# Shaping a minibinder against an ADP-ribosylglycohydrolase family protein

The target is an ADP-ribosylglycohydrolase family protein from Prevotellaceae, or possibly one domain of it.

Target sequence: MTSNAENICKLTHFDPRCVGSCVIVSSIIHALVFENRILDYEDVIGIAKQYDERIVPFVDLAYHEGLDSLCLDDEKSMGYTLRTLGAALWAYWHATSYKKGILKIVLSGGDADTNAAVAGAILGAKFGICHIPDEWRNGLLHASMLHDKVQEFYAMYR

Starting binder sequence: HFDDFDKDSPESKIASVLYGVLLKFTQFLEKAKKDGKISSSSLDAFAEVMTALVGTFDKEIAKALVKIFKEILKPFGFEDKFEKFFEDLEKALS

Folding the sequences together gives this model.
Amino acid sequence: MTSNAENICKLTHFDPRCVGSCVIVSSIIHALVFENRILDYEDVIGIAKQYDERIVPFVDLAYHEGLDSLCLDDEKSMGYTLRTLGAALWAYWHATSYKKGILKIVLSGGDADTNAAVAGAILGAKFGICHIPDEWRNGLLHASMLHDKVQEFYAMYR
Amino acid sequence: HFDDFDKDSPESKIASVLYGVLLKFTQFLEKAKKDGKISSSSLDAFAEVMTALVGTFDKEIAKALVKIFKEILKPFGFEDKFEKFFEDLEKALS
């Protein structure tokens, strides 16, 4: 699993920070889906050190210091960054619900759409689809399309 | 409705992850279409998450995910922004 995620990521990215971030996200999702397990701090730090030690401070801040410590509204953090990974890890370990986690990340400013996208993938896996607010699911102009595509996927592999 | 999903099955959990990604991706695409432009940072984030997701699962599930990602894009007219990315992913899964 880790090897497969690394190989796919390397075909589209060469920066070891990006590869490491991708492997962390993949490992979190795999553990949630197949092992019903939350990776602990040491699991994620181990991956970070394996790929690029510059990831480590953001893992540490996400686990130990909280969302504010990640400085998501720093103008140098615009775009997909290690702060984006940090926000997703904070949500993964500390958010009490899908809605509360996403709202706190969005309200922290910065590149809110980017940060919420990464956190949304992880929180969906952690809390389950039924815990995503109805108003968010049904408020999209394309809500029916989204529902149909996910139902098609679920039916295919059920 | 999704509330009938077996929460403990891998299929239900994969569907939940897929929905979570697609919810935010669809919201981003709706905003981009309304604005008439697409944020490069959000493109990069969705590409990164899609790459991680594709890399998490076996080839058959990963191929299905790529197909769904491409189909979600069609109504928004931003296919060209992801064309190289999907070509690279499909090559990796071939």

All structures and outcomes here are computed predictions rather than measurements, and real binding may differ.

## Round 1

The binder receives valine in place of Asp3 and asparagine in place of Ser16, and it scores about level with the starting design, which remains the baseline. In the binder's opening loop, Val3 reaches target Gln151 as neighboring Phe2 loses it. In helix 1, Asn16 keeps serine's hydrogen bond to the backbone of target Ile129, so either small polar side chain seems to serve.

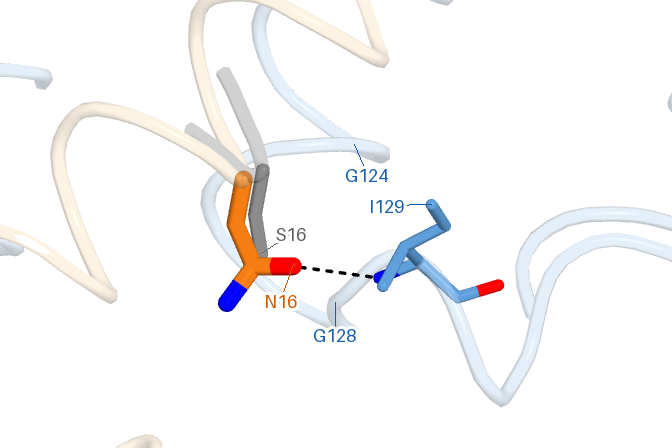
Asparagine (orange) in place of binder Ser16 (gray), with target Gly124, Gly128 and Ile129 in blue. Only one of the repeated predictions is pictured each time, with dashes for its possible hydrogen bonds; the discussion ignores those that don't recur across predictions.

## Round 2

With methionine in place of Glu30, leucine in place of Glu60 and methionine in place of Ala64, predicted affinity decreases. Glu30, in binder helix 1, hydrogen-bonds to the target loop at Leu141 and His142, whereas methionine merely rests against Leu141. In helix 3, Leu60 and Met64 both lie against target Tyr157. The lost polar bonds may outweigh this hydrophobic packing.

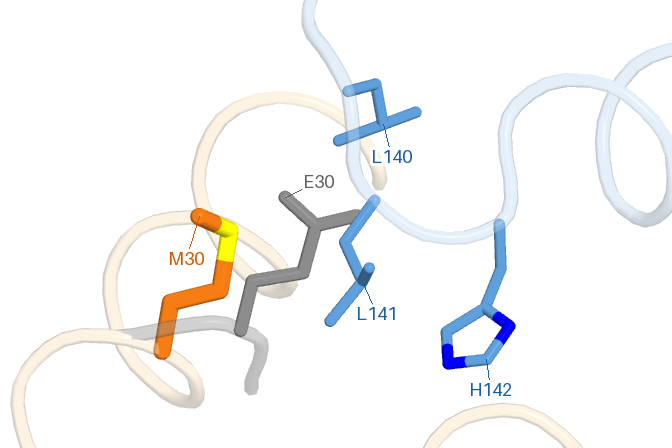
Methionine in place of binder Glu30, beside target Leu140, Leu141 and His142.

## Round 3

Asparagine in place of Glu11 and arginine in place of Lys24 leave predicted affinity essentially unchanged, and neither is kept. Both sit in binder helix 1. Asn11 trades contact with target Tyr154 for Arg158 and a hydrogen bond to the Tyr157 backbone. Arg24, long and positive like lysine, covers the same target residues, Ala116 and Ala117.

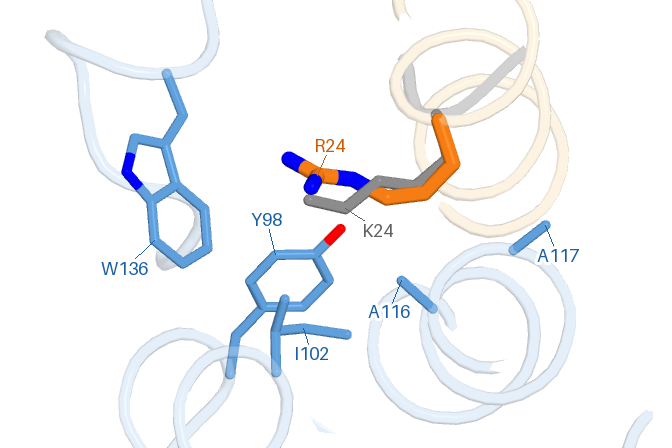
Arginine in place of binder Lys24, near target Tyr98, Ile102, Ala116 and Ala117.

## Round 4

Given tyrosine in place of Gly20, proline in place of Glu30 and isoleucine in place of Thr56, the design scores below the baseline. Binder Tyr20 gains packing around target Tyr98 and Ala116. However, Pro30 lets go of the target's Leu140 to His142 loop and may distort helix 1, since proline lacks a backbone amide hydrogen. In helix 2, Ile56 cannot reproduce threonine's hydrogen bond to target Ser26.

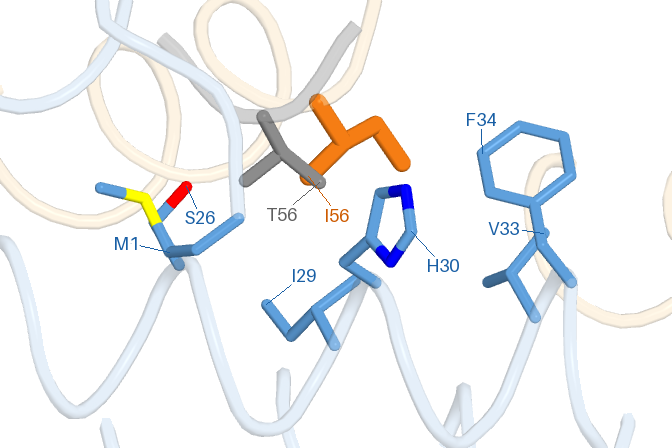
Isoleucine in place of binder Thr56, with target Ser26, Ile29, His30, Val33 and Phe34.

## Round 5

This round puts glutamine in place of Glu48 and leucine in place of Thr56, and the modelled interface deteriorates. Within binder helix 2, Gln48 settles against target His13, Cys18 and Tyr80. Leu56 still meets target Ile29 and His30 but has no hydroxyl for Ser26. Together with round 4, this suggests that larger, purely hydrophobic residues suit position 56 poorly, though neither is tested alone.

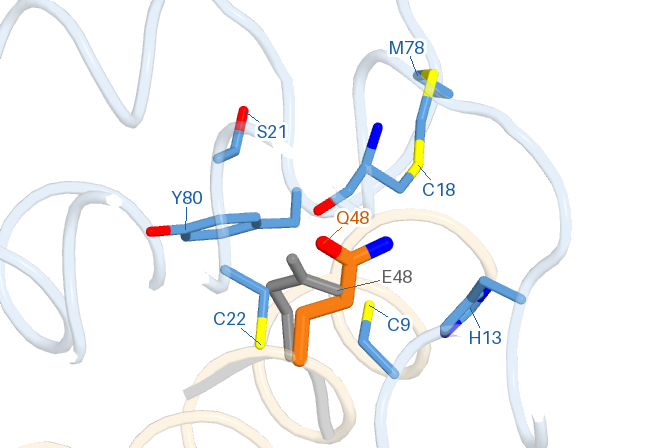
Glutamine in place of binder Glu48, among target His13, Cys18, Cys22 and Tyr80.

## Round 6

With serine in place of both Ala45 and Ala52, the design scores much like the baseline, which stands. In binder helix 2, Ser45 forms hydrogen bonds to target Asp111 and the Gly79 backbone, while the Ser52 backbone bonds to target Ser26. Binder Ser41 and Ser42 lose their bonds to target Asp111 and Thr114, so the polar network appears rearranged without net benefit.

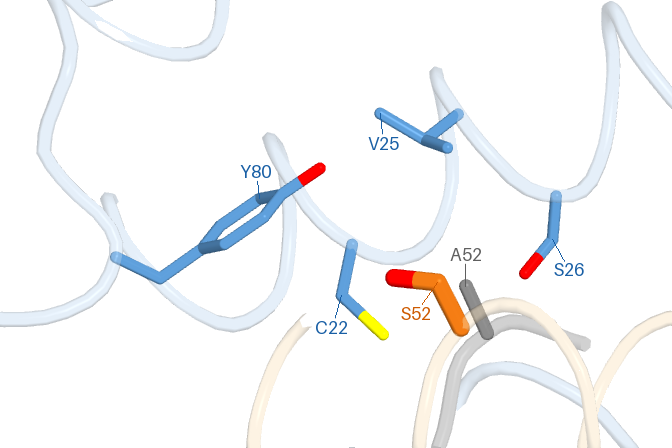
Serine in place of binder Ala52, facing target Cys22, Val25 and Ser26.

## Round 7

Glutamate in place of Asp3, arginine in place of Leu23 and valine in place of Asp88 are predicted to make little difference to binding, and are set aside. Binder residue 3 still only grazes target Cys130. Arg23 exchanges target Tyr98 and Leu140 for Trp136, while Val88, in helix 4, closes on target Leu11 and Thr12. Gains and losses may cancel.

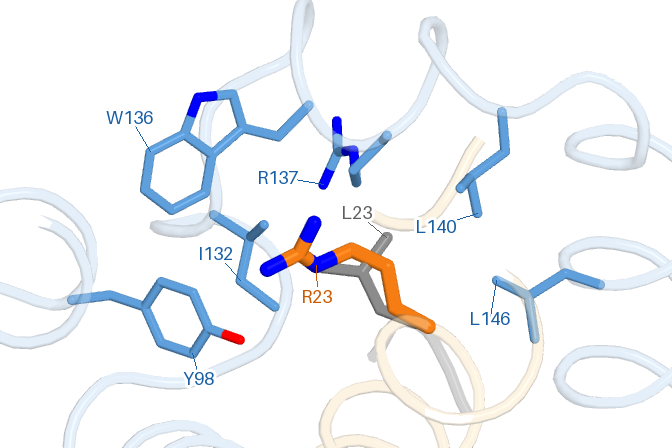
Arginine in place of binder Leu23, with target Tyr98, Trp136, Leu140 and Leu146.

## Round 8

With alanine in place of Val17 and lysine in place of Phe28, predicted affinity increases, and both helix 1 substitutions enter the baseline. Binder Phe28 has no lasting partner on the target, whereas lysine forms a salt bridge with target Asp111 and lies against Asp113. The smaller Ala17 keeps target Ala125 but gives up Ile29. Charge complementarity is a plausible cause, although a closer fit at position 17 could contribute.

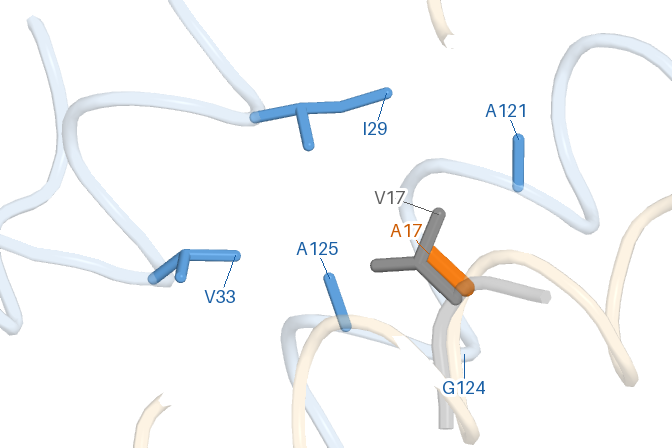
Alanine in place of binder Val17, near target Ile29, Ala121 and Ala125.

## Round 9

Valine in place of Ala45 and serine in place of Thr51 are predicted to boost binding, and both are carried forward. In binder helix 2, the branched Val45 extends alanine's contact with target Tyr80 to Thr84 and Thr114. Ser51 largely withdraws from target Ile8, Cys9 and Cys22. The gain may come from fuller packing at position 45, or from a new salt bridge between binder Lys24 and target Asp113.

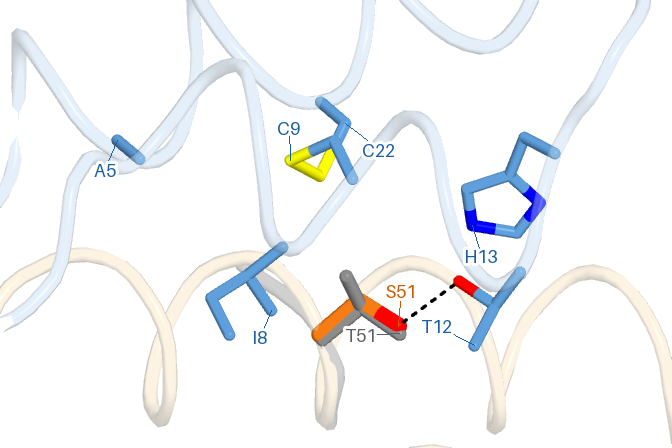
Serine in place of binder Thr51, beside target Ile8, Cys9, Thr12 and Cys22.

## Round 10

The binder takes valine in place of Phe5, histidine in place of Tyr19 and asparagine in place of Lys28, and scores far below the baseline. Val5 loses target Ile129. His19, in helix 1, no longer reaches target Ile132 or His147. Neutral Asn28 hydrogen-bonds to the target Asp113 backbone but forfeits the Asp111 salt bridge. Each side chain is shorter than before, and any of these losses could matter.

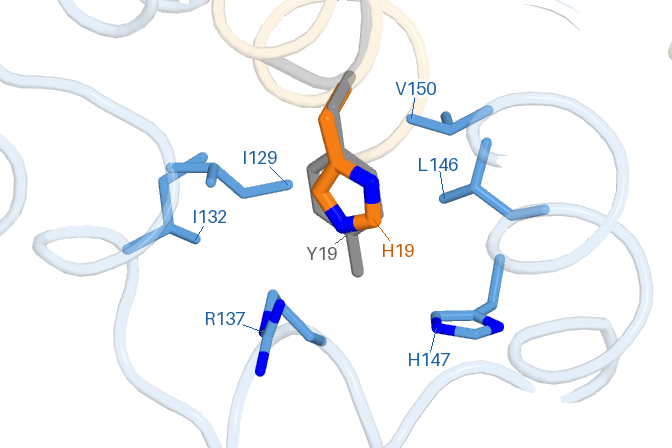
Histidine in place of binder Tyr19, among target Ile129, Ile132, Arg137, Leu146, His147 and Val150.

## Round 11

With tryptophan in place of Ala15 and isoleucine in place of both Leu53 and Leu93, the modelled interface deteriorates sharply. Binder Trp15 meets target Val150 and Tyr154 instead of Phe153. Ile53 loosens from target Ile29, and Ile93 only brushes target Ile8. The bulky indole may crowd helix 1 and the opening loop, which loses contacts, but the contacts alone do not explain so large a drop.

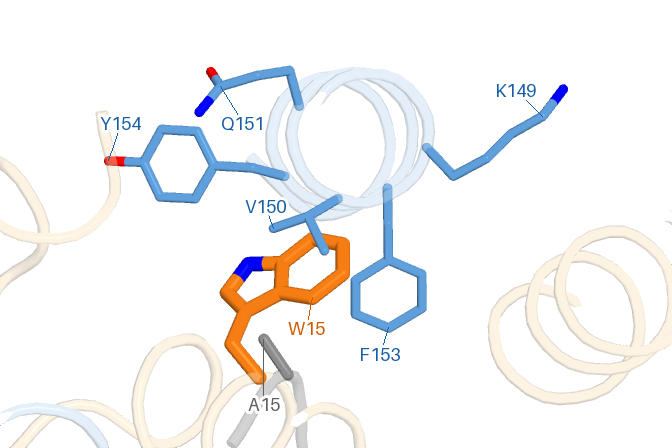
Tryptophan in place of binder Ala15, with target Val150, Phe153 and Tyr154.

## Round 12

Isoleucine in place of Ser51 and phenylalanine in place of Leu65 leave the modelled interface about as good as before, so the baseline holds. Binder Ile51 restores the packing that threonine had with target Ile8, Cys9 and Cys22, suggesting that filling this spot matters little. In helix 3, Phe65 touches target Phe153 just as leucine does.

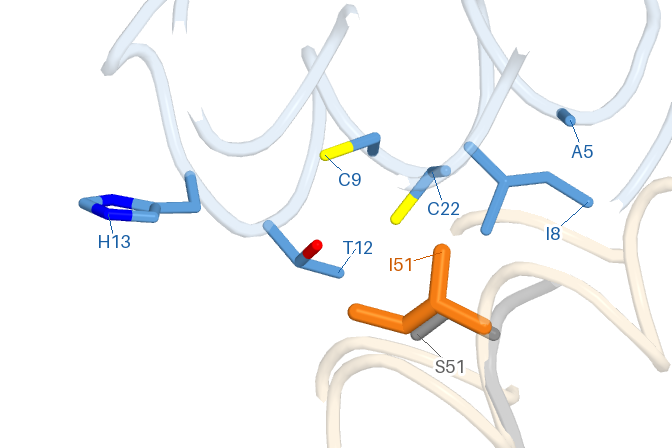
Isoleucine in place of binder Ser51, beside target Ile8, Cys9 and Cys22.

## Round 13

A design with serine in place of His1, methionine in place of Val21 and tyrosine in place of Phe76 is expected to be a stronger binder, and becomes the baseline. In helix 1, flexible Met21 spans target Ala117 and Ala121, where valine reaches only Ala121. These small residues probably leave room for a longer partner. Binder residue 1 shifts its backbone hydrogen bond from target Gln151 to His147, and Tyr76 stays against target His142. No single substitution can be credited.

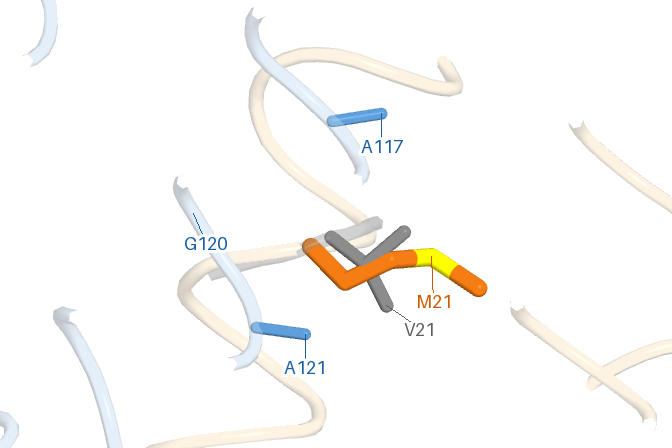
Methionine in place of binder Val21, over target Ala117, Gly120 and Ala121.

## Round 14

Histidine in place of Thr26 and serine in place of Ala52 are predicted to diminish binding. Binder His26 gains packing against target Leu140, and Ser52 bonds to the target Cys22 backbone, but binder Tyr19 and Leu23 lose interactions with target Arg137. Because Ser52 is tolerated in round 6, suspicion falls on His26 in helix 1, although the surrounding sequence now differs.

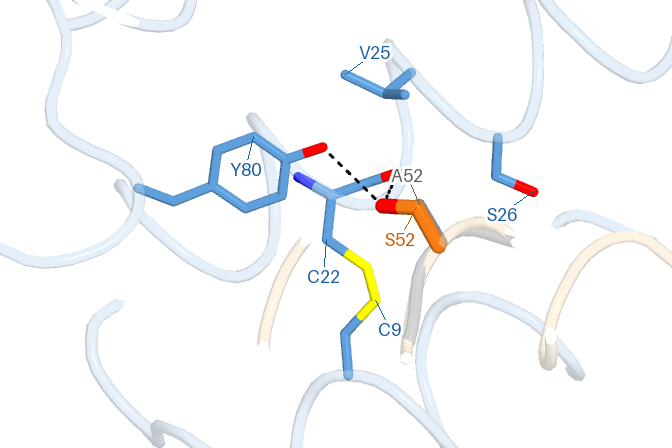
Serine in place of binder Ala52, with target Cys9, Cys22, Val25 and Ser26.

## Round 15

With leucine in place of Ser1, valine in place of Glu71 and phenylalanine in place of Ile72, predicted affinity decreases. Binder Leu1 touches target His147 without the earlier hydrogen bond. In helix 3, Val71 meets target Met145 but loses the salt bridge to Lys149, while Phe72 adds target Leu140. As in round 2, new hydrophobic contact seems not to repay lost polar interactions.

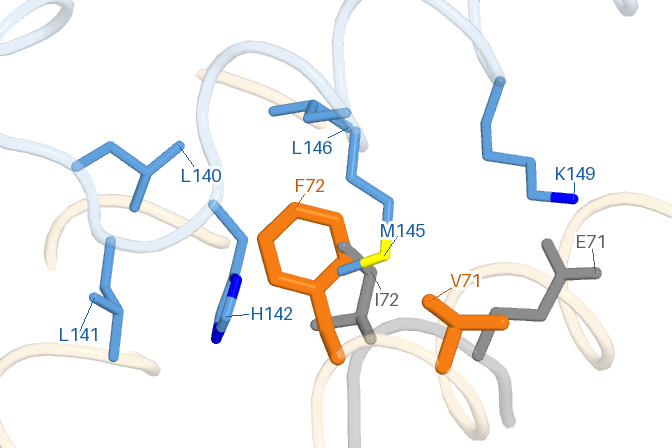
Phenylalanine in place of binder Ile72 and valine in place of Glu71, near target Leu140, Met145, Leu146 and Lys149.

## Round 16

Glycine in place of Asp4, methionine in place of Phe5 and proline in place of Glu11 score on a par with the baseline and are not adopted. Binder Gly4 loses a salt bridge to target Arg158, perhaps offset by Met5 spreading onto target Val150 and Gln151. Pro11 keeps glutamate's partners and sits near the start of helix 1, where proline is usually easier to accommodate.

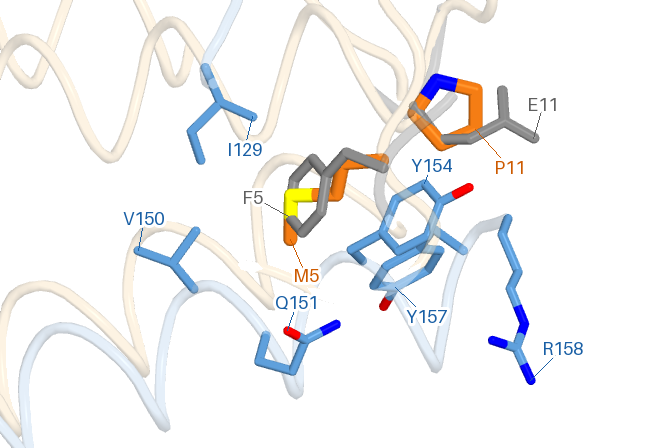
Methionine in place of binder Phe5 and proline in place of Glu11, with target Ile129, Val150, Tyr154 and Arg158.

## Round 17

With leucine in place of Phe25 and valine in place of Phe57, predicted affinity holds roughly steady, and the baseline is retained. Binder residue 25 hardly reaches target Ala117 either way. In the loop after helix 2, Val57 gives up the ring's packing against target Val33 and Phe34. Binder Thr56 also loses its bond to target Ser26, so that bond alone may not explain rounds 4 and 5.

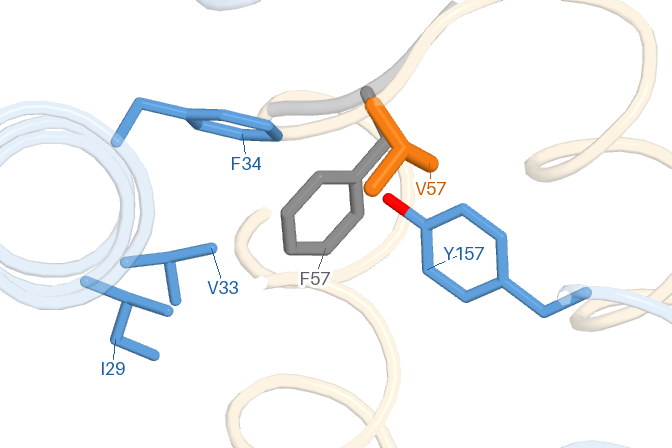
Valine in place of binder Phe57, near target Val33, Phe34 and Tyr157.

## The final design

The best design emerges from round 13 and scores far above the start. It carries the new residues Ser1, Ala17, Met21, Lys28, Val45, Ser51 and Tyr76, and its interface is predicted with confidence.

Final binder sequence: SFDDFDKDSPESKIASALYGMLLKFTQKLEKAKKDGKISSSSLDVFAEVMSALVGTFDKEIAKALVKIFKEILKPYGFEDKFEKFFEDLEKALS

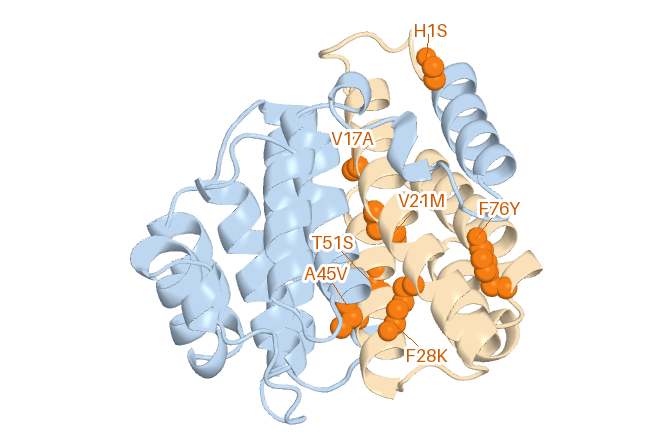
The final complex, with the target pale blue, the binder pale orange and the side chains that differ from the start as orange spheres.

## What the target wants

The predictions favor a binder whose helix 1 matches the target in size and charge, though every preference is inferred from grouped substitutions. Small residues suit binder positions 15 and 17, and a long hydrophobic chain at 21 covers target Ala117 and Ala121. Tyrosine at 19 spans target Ile129, Ile132 and Leu146, while lysines at 24 and 28 answer target Asp113 and Asp111.

Elsewhere, the favored design has valine at 45 against target Thr114, threonine at 56 beside target Ser26, and a hydrophobic face of helix 3 over target Phe153 and Tyr157. Glutamates at 30 and 71 engage the target's Leu141 backbone and Lys149. Binder positions 3, 11, 51 and 57 appear permissive.

The predictions argue against making Glu30, Thr56 or Glu71 of the binder hydrophobic, putting a bulky ring at position 15, or shortening residues 5, 19 and 28 together. Added contact alone is a poor guide, because it often accompanies the loss of an existing interaction.